Interviewer: How does a small protein grip both an exposed strand edge, which offers backbone hydrogen bonds, and a neighboring helix that mixes greasy and charged side chains? That is the problem at this site on a GDSL esterase/lipase from Myrtales.

The target is: MHKTSSIWIHNTGPVGCLPFMALSYNGTLDQNGCVAYQNNVVEEFNQHLKERVNRVRNNLSMAAFTYVDAYSAKLSLISDAKNQGFVDPLNYCCGSFMPTFVRCGMSVQVNGTTIHGDACGDPQDRISWDGIHFTDAPNSWVASRILNGSMSDPPVPISNACP

The starting 65-residue minibinder is: DFDFSLDDFEDDDLLDLILDLIEFAISKGFKVSVYAYEDDDGGRFFTLSLYNDNGLEFFVIIIVR

Folding the sequences together gives this model.
């Protein structure tokens, strides 16, 4: 049977590991520096999504469905950050958290002192740009894991993908 | 809030998947917004934005080629 379309479904990454979420959390972070309960909520949704995609593929669909496990790819990078040449995942590049939160590229006055949300000197060793978005290096790392098929179900090597 | 029509879903299984995900999210206390986008090559993207009253927000992204 000829499939009429190719549908790629990306699950949600580990939201509890975002520096914006983790640094503002008033509680204990897990061993990866993440807010565990937030990741547990995301994991439940991702499990349901995976099960539903599996059911669609079993129903003789006219489309080819591919499930991409972005959650596991991003979490594996965060948990292995030092070995991959990154500093602490919570140490984002642009903005300021202490003494007060200042967004990337903004400035605030605190007791007559201006605090600037400046970029760091070497963004290539940071996982997070602004506490929410990845920098280029970790995006490339995650993309290479997805492209070699290690984080998709079914595994789809790049040589089998049509543009 | 939804930005799609039934004519946008030539694959009934994709529509059923999206509707199932919406129902599941609502059952867990989330509000859902579905956004549809078409790129210059005619590829279509659907983004499901899930948000609850505790400020937790996340996304499911669907790419159709």

Designer: The binder lays its third strand along the target's edge and its helix against the target's helix. All structures and effects here are computed, and none is confirmed by experiment. Mutations are always in the binder, and each variant is compared with the parent, the best design so far.

Interviewer: Phe30 touches the target's Val41 and Phe45, and Ile62 its Ile9. Do Phe30→Glu and Ile62→Lys leave predicted binding unchanged?

Designer: No, it drops sharply. The model cannot place the binder reliably, probably because charges now face greasy surfaces.

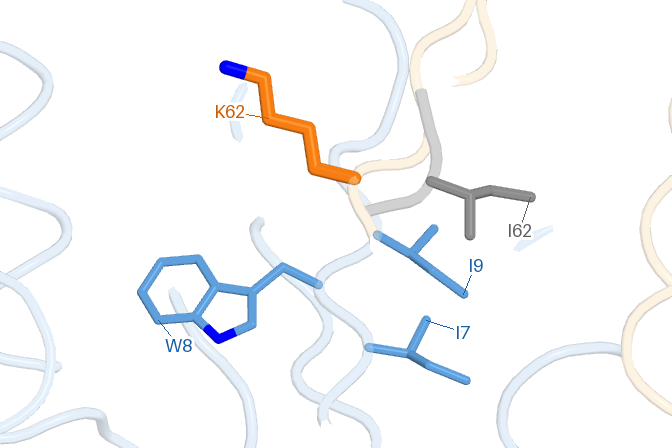
Ile62→Lys near target Ile7, Trp8 and Ile9, with the old side chain gray, the new one orange and target residues blue. Throughout, dashed lines are the polar contacts of just the one model drawn; the discussion ignores those that don't recur across predictions.

Interviewer: Asp13 touches the target's Val56 and Phe65 and hydrogen-bonds to its Ser61. Leu14 meets target Ile7 and Phe65, and Phe24 target Phe45 and His48. What do Asp13→Thr, Leu14→Trp and Phe24→Gln do to affinity?

Designer: They lower it greatly in the prediction. No trustworthy binding arrangement emerges, so the blame cannot be divided.

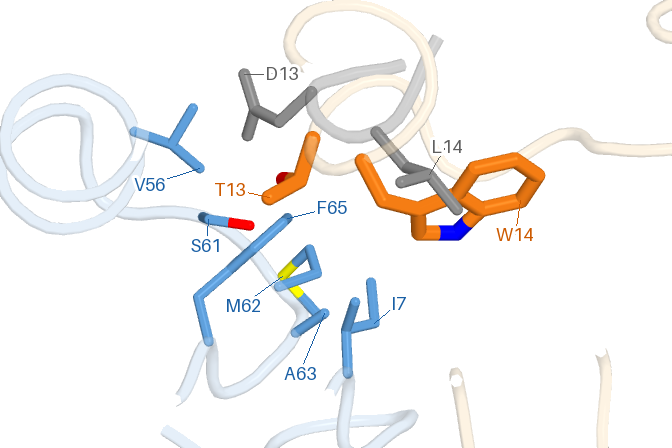
Asp13→Thr and Leu14→Trp, laid onto the parent's pose, near target Ile7, Val56, Ser61 and Phe65.

Interviewer: Leu50 rests on target Phe45, and Glu57 grazes target Val15. Can a variant with Leu14→Phe, Leu50→Met and Glu57→Leu out-bind the parent?

Designer: No, it is predicted to fall short. Positions 50 and 57 keep their contacts, but Phe14 loses target Phe65 while holding Ile7. The ring may fit less well than leucine.

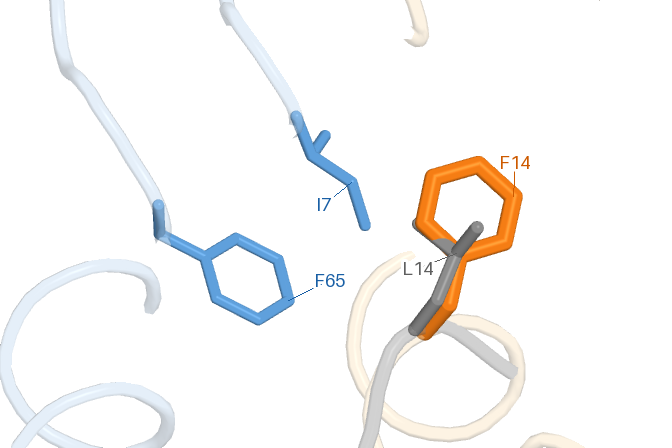
Leu14→Phe beside target Ile7 and Phe65.

Interviewer: Lys28 forms a salt bridge with target Glu44 and touches its Phe45, while Val60 meets its Leu49. Is binding unchanged with Leu14→Arg, Lys28→Arg and Val60→Ile?

Designer: No, modelled binding falls steeply. Arg28 keeps only the salt bridge, Arg14 loses target Phe65, and Ile60 trades target Leu49 for Phe45. Asp13 also loses its hydrogen bond. A charge beside target Ile7 is one plausible cost.

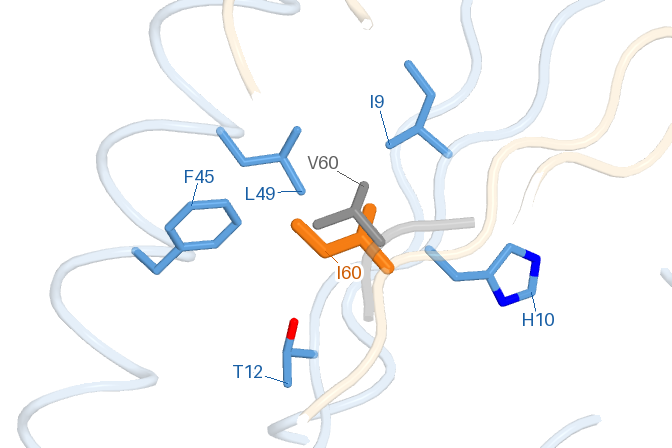
Val60→Ile among target Ile9, Phe45 and Leu49.

Interviewer: Leu56 nestles against target Val15, Gln38 and Val41, and Arg65 pairs its backbone with target Ser6. What do Leu56→Ser and Arg65→Val do?

Designer: They cut expected affinity heavily. Val65 keeps the backbone bond, but Ser56 makes no lasting contact, and binder Phe58 loses target Phe45. Serine is probably too small and polar to cover leucine's patch.

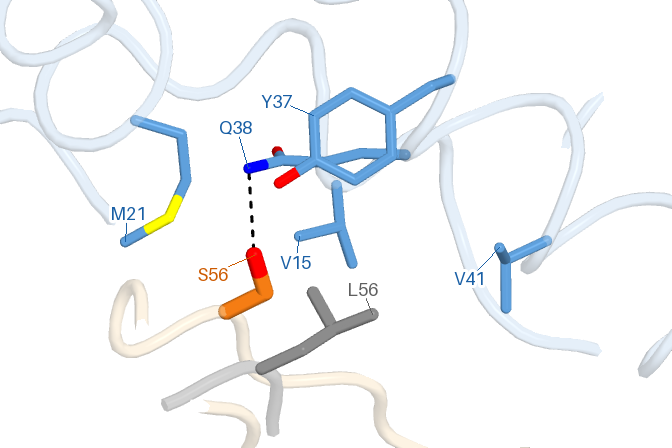
Leu56→Ser near target Val15, Gln38 and Val41.

Interviewer: Leu17 lies against target Ile9 and Arg52, and Ala25 against its Phe45. Can Asp13→His, Leu17→Pro and Ala25→Ser beat the parent?

Designer: No, the prediction is weaker. The binder shifts, bringing Pro17 onto target Val56, Leu60 and Phe65. His13 disengages, Ser25 only brushes target Phe45, and binder Asp20 loses its hydrogen bond to target His48. Proline lacks a backbone amide hydrogen and may distort the helix.

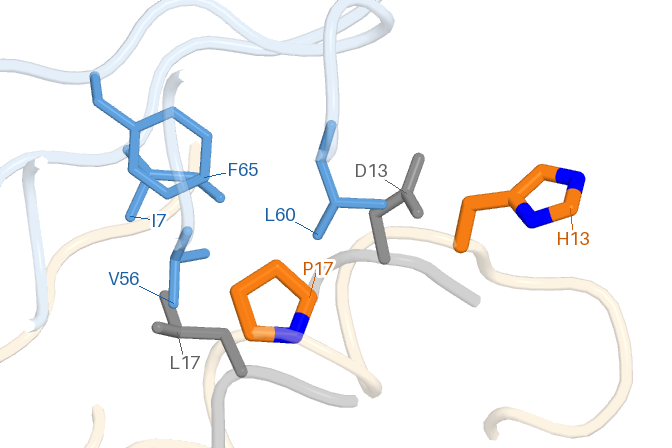
Leu17→Pro and Asp13→His, with the old binder laid onto the new pose, near target Ile7, Val56, Leu60 and Phe65.

Interviewer: Asp16 only just reaches target Arg52. Does Asp16→Glu, together with Leu14→Phe, leave binding as it is?

Designer: No, computed binding goes down. The longer Glu16 gains a salt bridge to that arginine, but Phe14 again loses target Phe65. An exposed ion pair competes with water and may not repay poorer packing.

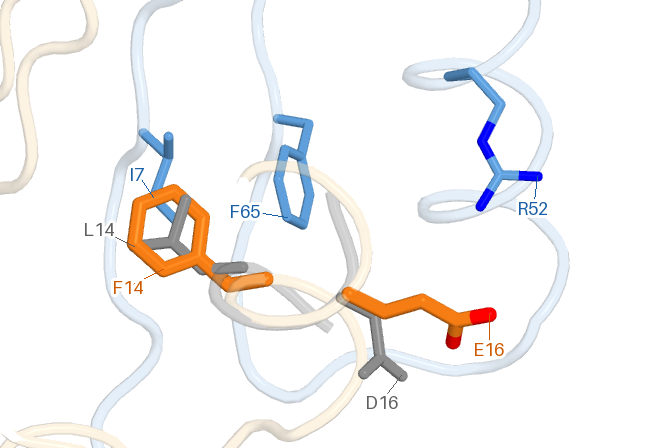
Leu14→Phe and Asp16→Glu with target Ile7, Arg52 and Phe65.

Interviewer: Ile61 pairs its backbone with target His10, as Arg65 does with Ser6, and Phe24 covers target Phe45 and His48. What do Phe24→Tyr, Ile61→Glu and Arg65→Gln do to affinity?

Designer: They raise predicted affinity, and this becomes the parent. Tyr24 keeps the ring contacts, and both strand positions keep their backbone bonds, which need no particular side chain. The contacts do not explain the gain or single out a mutation.

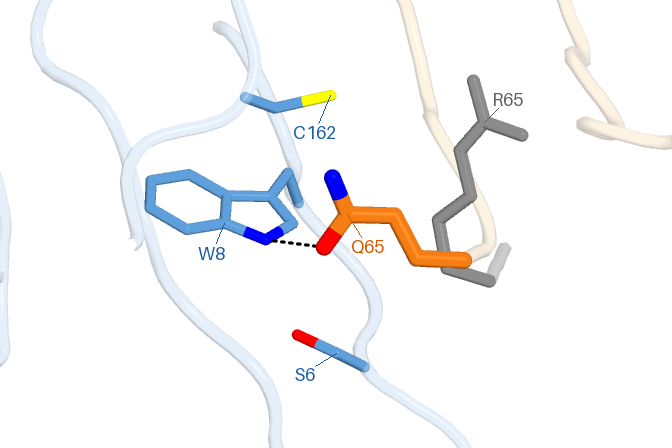
Arg65→Gln near target Ser6, Trp8 and Cys162.

Interviewer: Val60 now touches both Phe45 and Leu49 on the target. Can Leu14→Gln, Glu57→Thr and Val60→Ile out-bind this parent?

Designer: No, the variant is predicted to fall far short. Ile60 and Thr57 retain their contacts, while Gln14 loses target Phe65 and binder Leu56 loses target Val15. Small packing changes may add up.

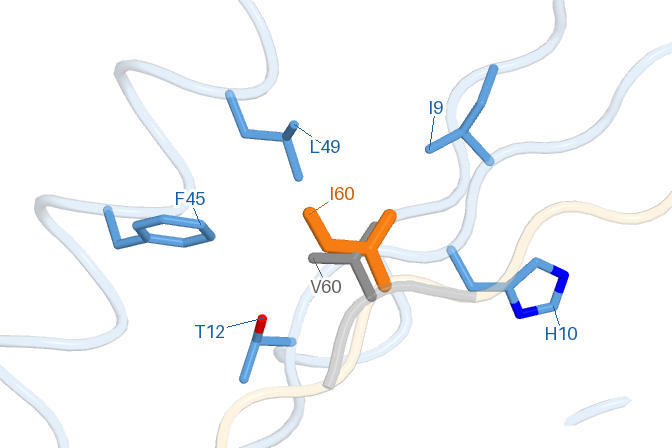
Val60→Ile beside target Ile9, Phe45 and Leu49.

Interviewer: Asp13 still bonds to target Ser61, Tyr24 covers target Phe45 and His48, and Glu61 pairs with target His10. Is binding unchanged by Asp13→Phe, Tyr24→Gln and Glu61→Tyr?

Designer: No, it falls a long way in the model. Gln24 adds a hydrogen bond to target His48, and Tyr61 stays paired. Phe13 reaches target Ile7 and Leu60 but gives up the serine bond, while Leu14 loses target Ile7 and Phe65. The ring may displace its neighbor.

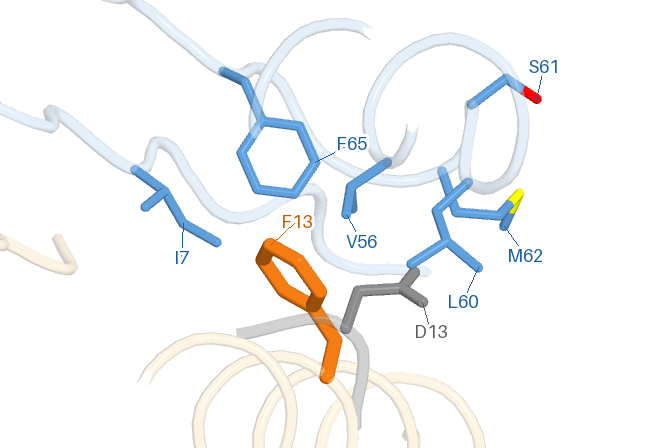
Asp13→Phe among target Ile7, Val56, Leu60, Ser61 and Phe65.

Interviewer: Asp11 skims target Ser5, Ile7, Ser61 and Ala63. Ile63 pairs with target Trp8 and touches its His10. What happens with Asp11→Phe, Tyr24→Ile and Ile63→Val?

Designer: Expected affinity plunges, and the binder's position becomes uncertain. Losing the ring at 24 may matter, but it is not isolated.

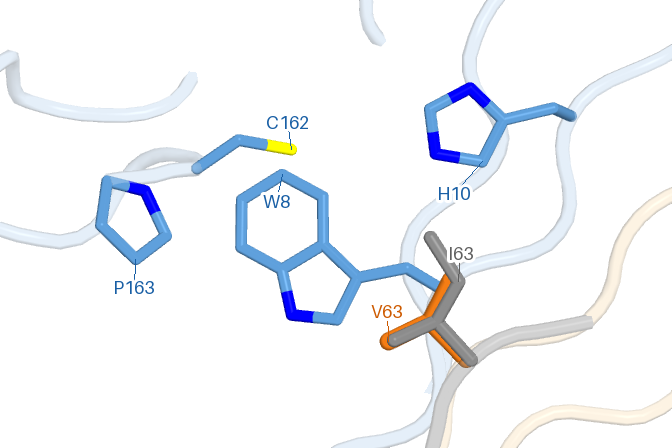
Ile63→Val near target Trp8, His10, Cys162 and Pro163.

Interviewer: Asp20 hydrogen-bonds to target His48 and forms a salt bridge with its Arg52, while Gly55 grazes its Met21. Can Asp20→Asn with Gly55→Gln bind better?

Designer: No, predicted binding is far weaker. Neutral Asn20 keeps the hydrogen bond but loses the salt bridge, Gln55 finds no steady partner, and Leu14 and Leu56 shed contacts. The charge probably matters, though replacing flexible glycine could also strain the backbone.

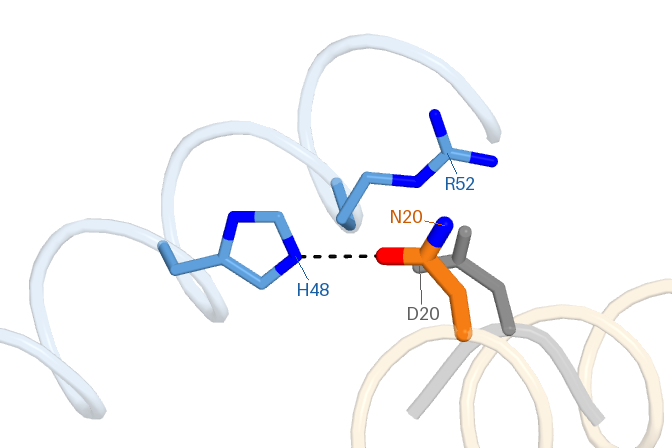
Asp20→Asn facing target His48 and Arg52.

Interviewer: Phe58 sits against target Thr12, Val42 and Phe45. Does Phe58→Lys, with Asp13→Asn beside target Ser61, leave binding unchanged?

Designer: No, computed binding drops drastically, with no dependable placement. Burying lysine where a ring sat is the likelier problem, although position 13 also loses its charge.

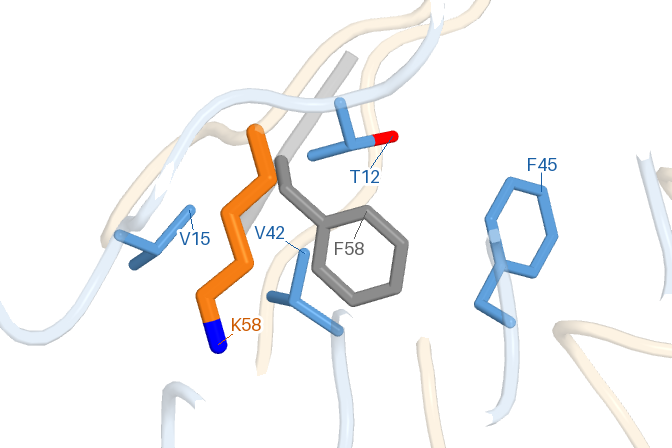
Phe58→Lys among target Thr12, Val15, Val42 and Phe45.

Interviewer: What do Leu14→Gln, by target Ile7 and Phe65, and Ile63→Leu, by target Trp8 and His10, do to affinity?

Designer: They lower modelled affinity substantially. Leu63 keeps its backbone bond but leaves target His10, Gln14 loses target Phe65, and Val60 loses target Leu49. Isoleucine branches close to the backbone, which may suit this strand better.

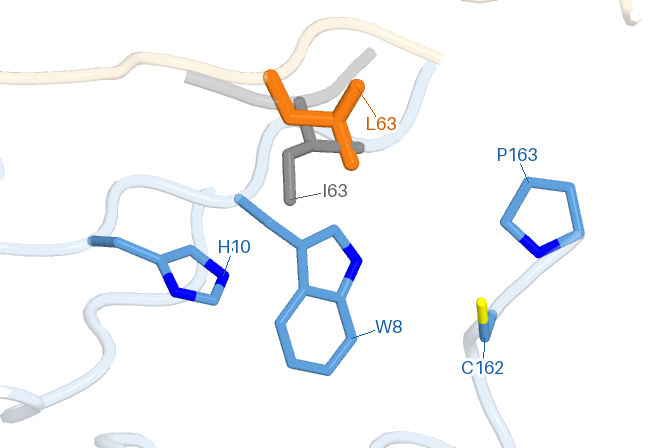
Ile63→Leu near target Trp8, His10, Cys162 and Pro163.

Interviewer: Asp11 lies lightly against the target around Ile7, and Leu50 touches its Phe45. Can Asp11→Tyr with Leu50→Ile out-bind the parent?

Designer: Yes, the prediction says it can, so both mutations carry forward. Tyr11 makes no lasting contact, Ile50 keeps target Phe45, and binder Phe59 actually loses a backbone bond to target Thr12. The contacts offer no explanation, though isoleucine might steady the binder's second strand.

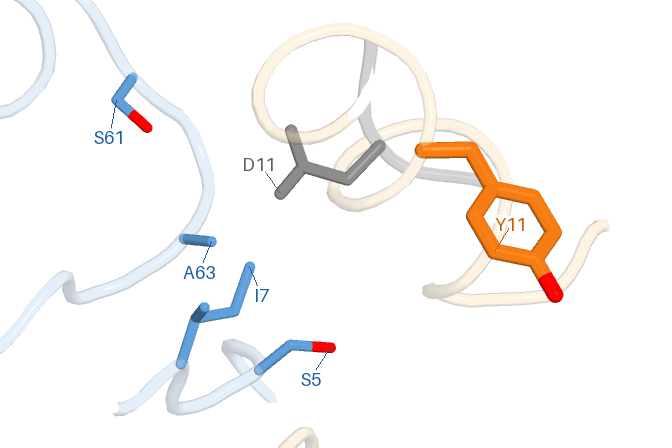
Asp11→Tyr near target Ser5, Ile7, Ser61 and Ala63.

Interviewer: In this parent, Phe9 touches target Met62, and Leu17 target Ile9, Arg52 and Val53. Is binding unchanged with Phe9→Tyr and Leu17→Glu?

Designer: No, predicted binding falls sharply. Glu17 forms salt bridges with target Arg52 and Arg55 but abandons Ile9 and Val53. Tyr9 disengages, and Asp13 and Asp20 lose their hydrogen bonds. The new ion pairs apparently cannot replace the lost packing and bonds.

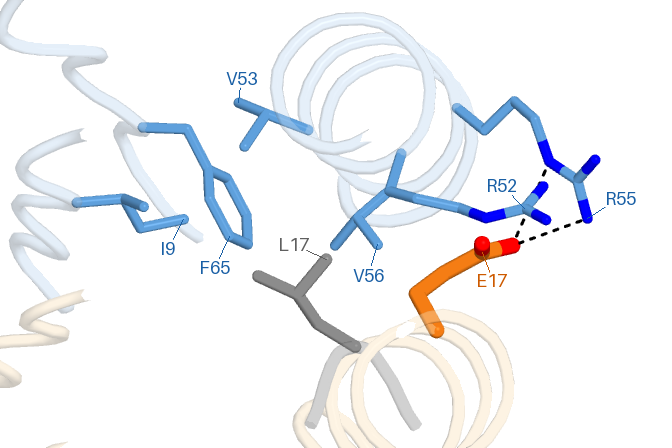
Leu17→Glu among target Ile9, Arg52, Val53 and Arg55.

Interviewer: The binder's own Phe45 has no regular target partner, and its Phe59 brushes target Asn11 and Thr12. What do Phe45→His and Phe59→Glu do?

Designer: Nothing meaningful; expected affinity holds steady, and the parent stays. The contacts are unchanged, suggesting that neither ring contributes much directly.

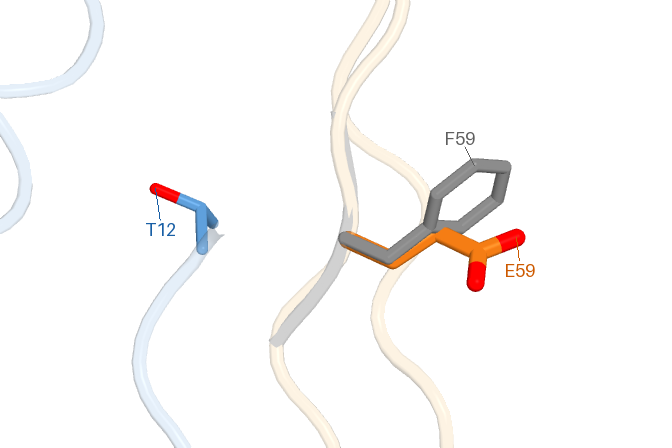
Phe59→Glu beside target Thr12.

Interviewer: Leu14 now touches only Ile7 on the target, and Leu21 meets its Leu49. Can Leu14→Gln with Leu21→Met overtake the parent?

Designer: No, they tie in the prediction, and the parent is kept. Gln14 only grazes target Ile7 and Phe65, while Met21 adds target His48. Binder Ala25, Lys28 and Phe30 gain target Phe45 as Val60 loses it. Gains along the helix may offset the loss at 14.

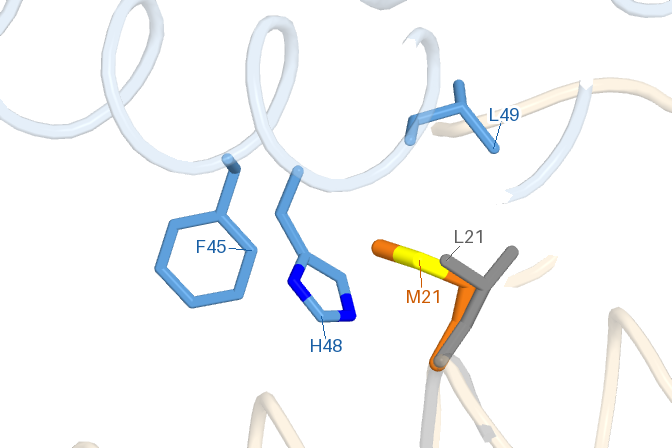
Leu21→Met with target Phe45, His48 and Leu49.

Interviewer: Does combining Leu14→Gln, at target Ile7, with Phe59→Glu, near target Thr12, leave binding unchanged?

Designer: No, modelled binding collapses, and no reliable arrangement appears. Each mutation occurs in a variant that ties, but with a different companion. Met21 may compensate for Gln14 there, or these two may be costly together.

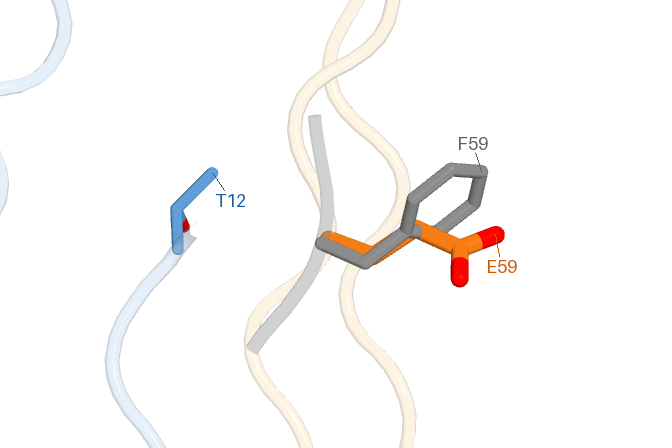
Phe59→Glu next to target Thr12.

Interviewer: Which design comes out best?

Designer: The one carrying Asp11→Tyr, Phe24→Tyr, Leu50→Ile, Ile61→Glu and Arg65→Gln. It has a confidently modelled interface and is predicted to bind better than the start.

Its sequence is: DFDFSLDDFEYDDLLDLILDLIEYAISKGFKVSVYAYEDDDGGRFFTLSIYNDNGLEFFVEIIVQ

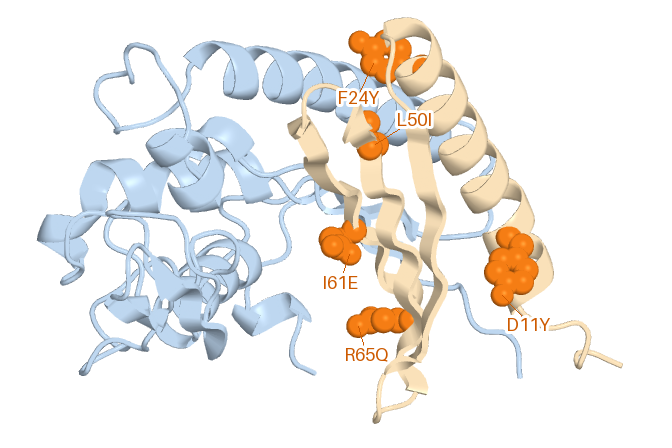
The final complex, with the target pale blue, the binder pale orange and side chains that differ from the start as orange spheres.

Interviewer: So what does this target want from a binder?

Designer: The predictions favor a strand whose positions 61, 63 and 65 pair with target His10, Trp8 and Ser6. Polar side chains are accepted at 61 and 65, while isoleucine is preferred at 63.

They favor hydrophobic cover over the target's strand and helix: leucines at binder positions 14, 17 and 56, leucine or perhaps methionine at 21, aromatic rings at 24, 30 and 58, and branched side chains at 50, 60, 62 and 64. Around that core, binder Asp13 bonds to target Ser61, Asp20 to target His48 and Arg52, and Lys28 to target Glu44.

Because the mutations come in groups, these preferences are inferences. Still, the predictions argue against charges in the greasy core, proline in the helix, bulky rings at 13 or 14, and giving up packing for a salt bridge. They also warn against assuming that mutations tolerated in separate variants will be tolerated together.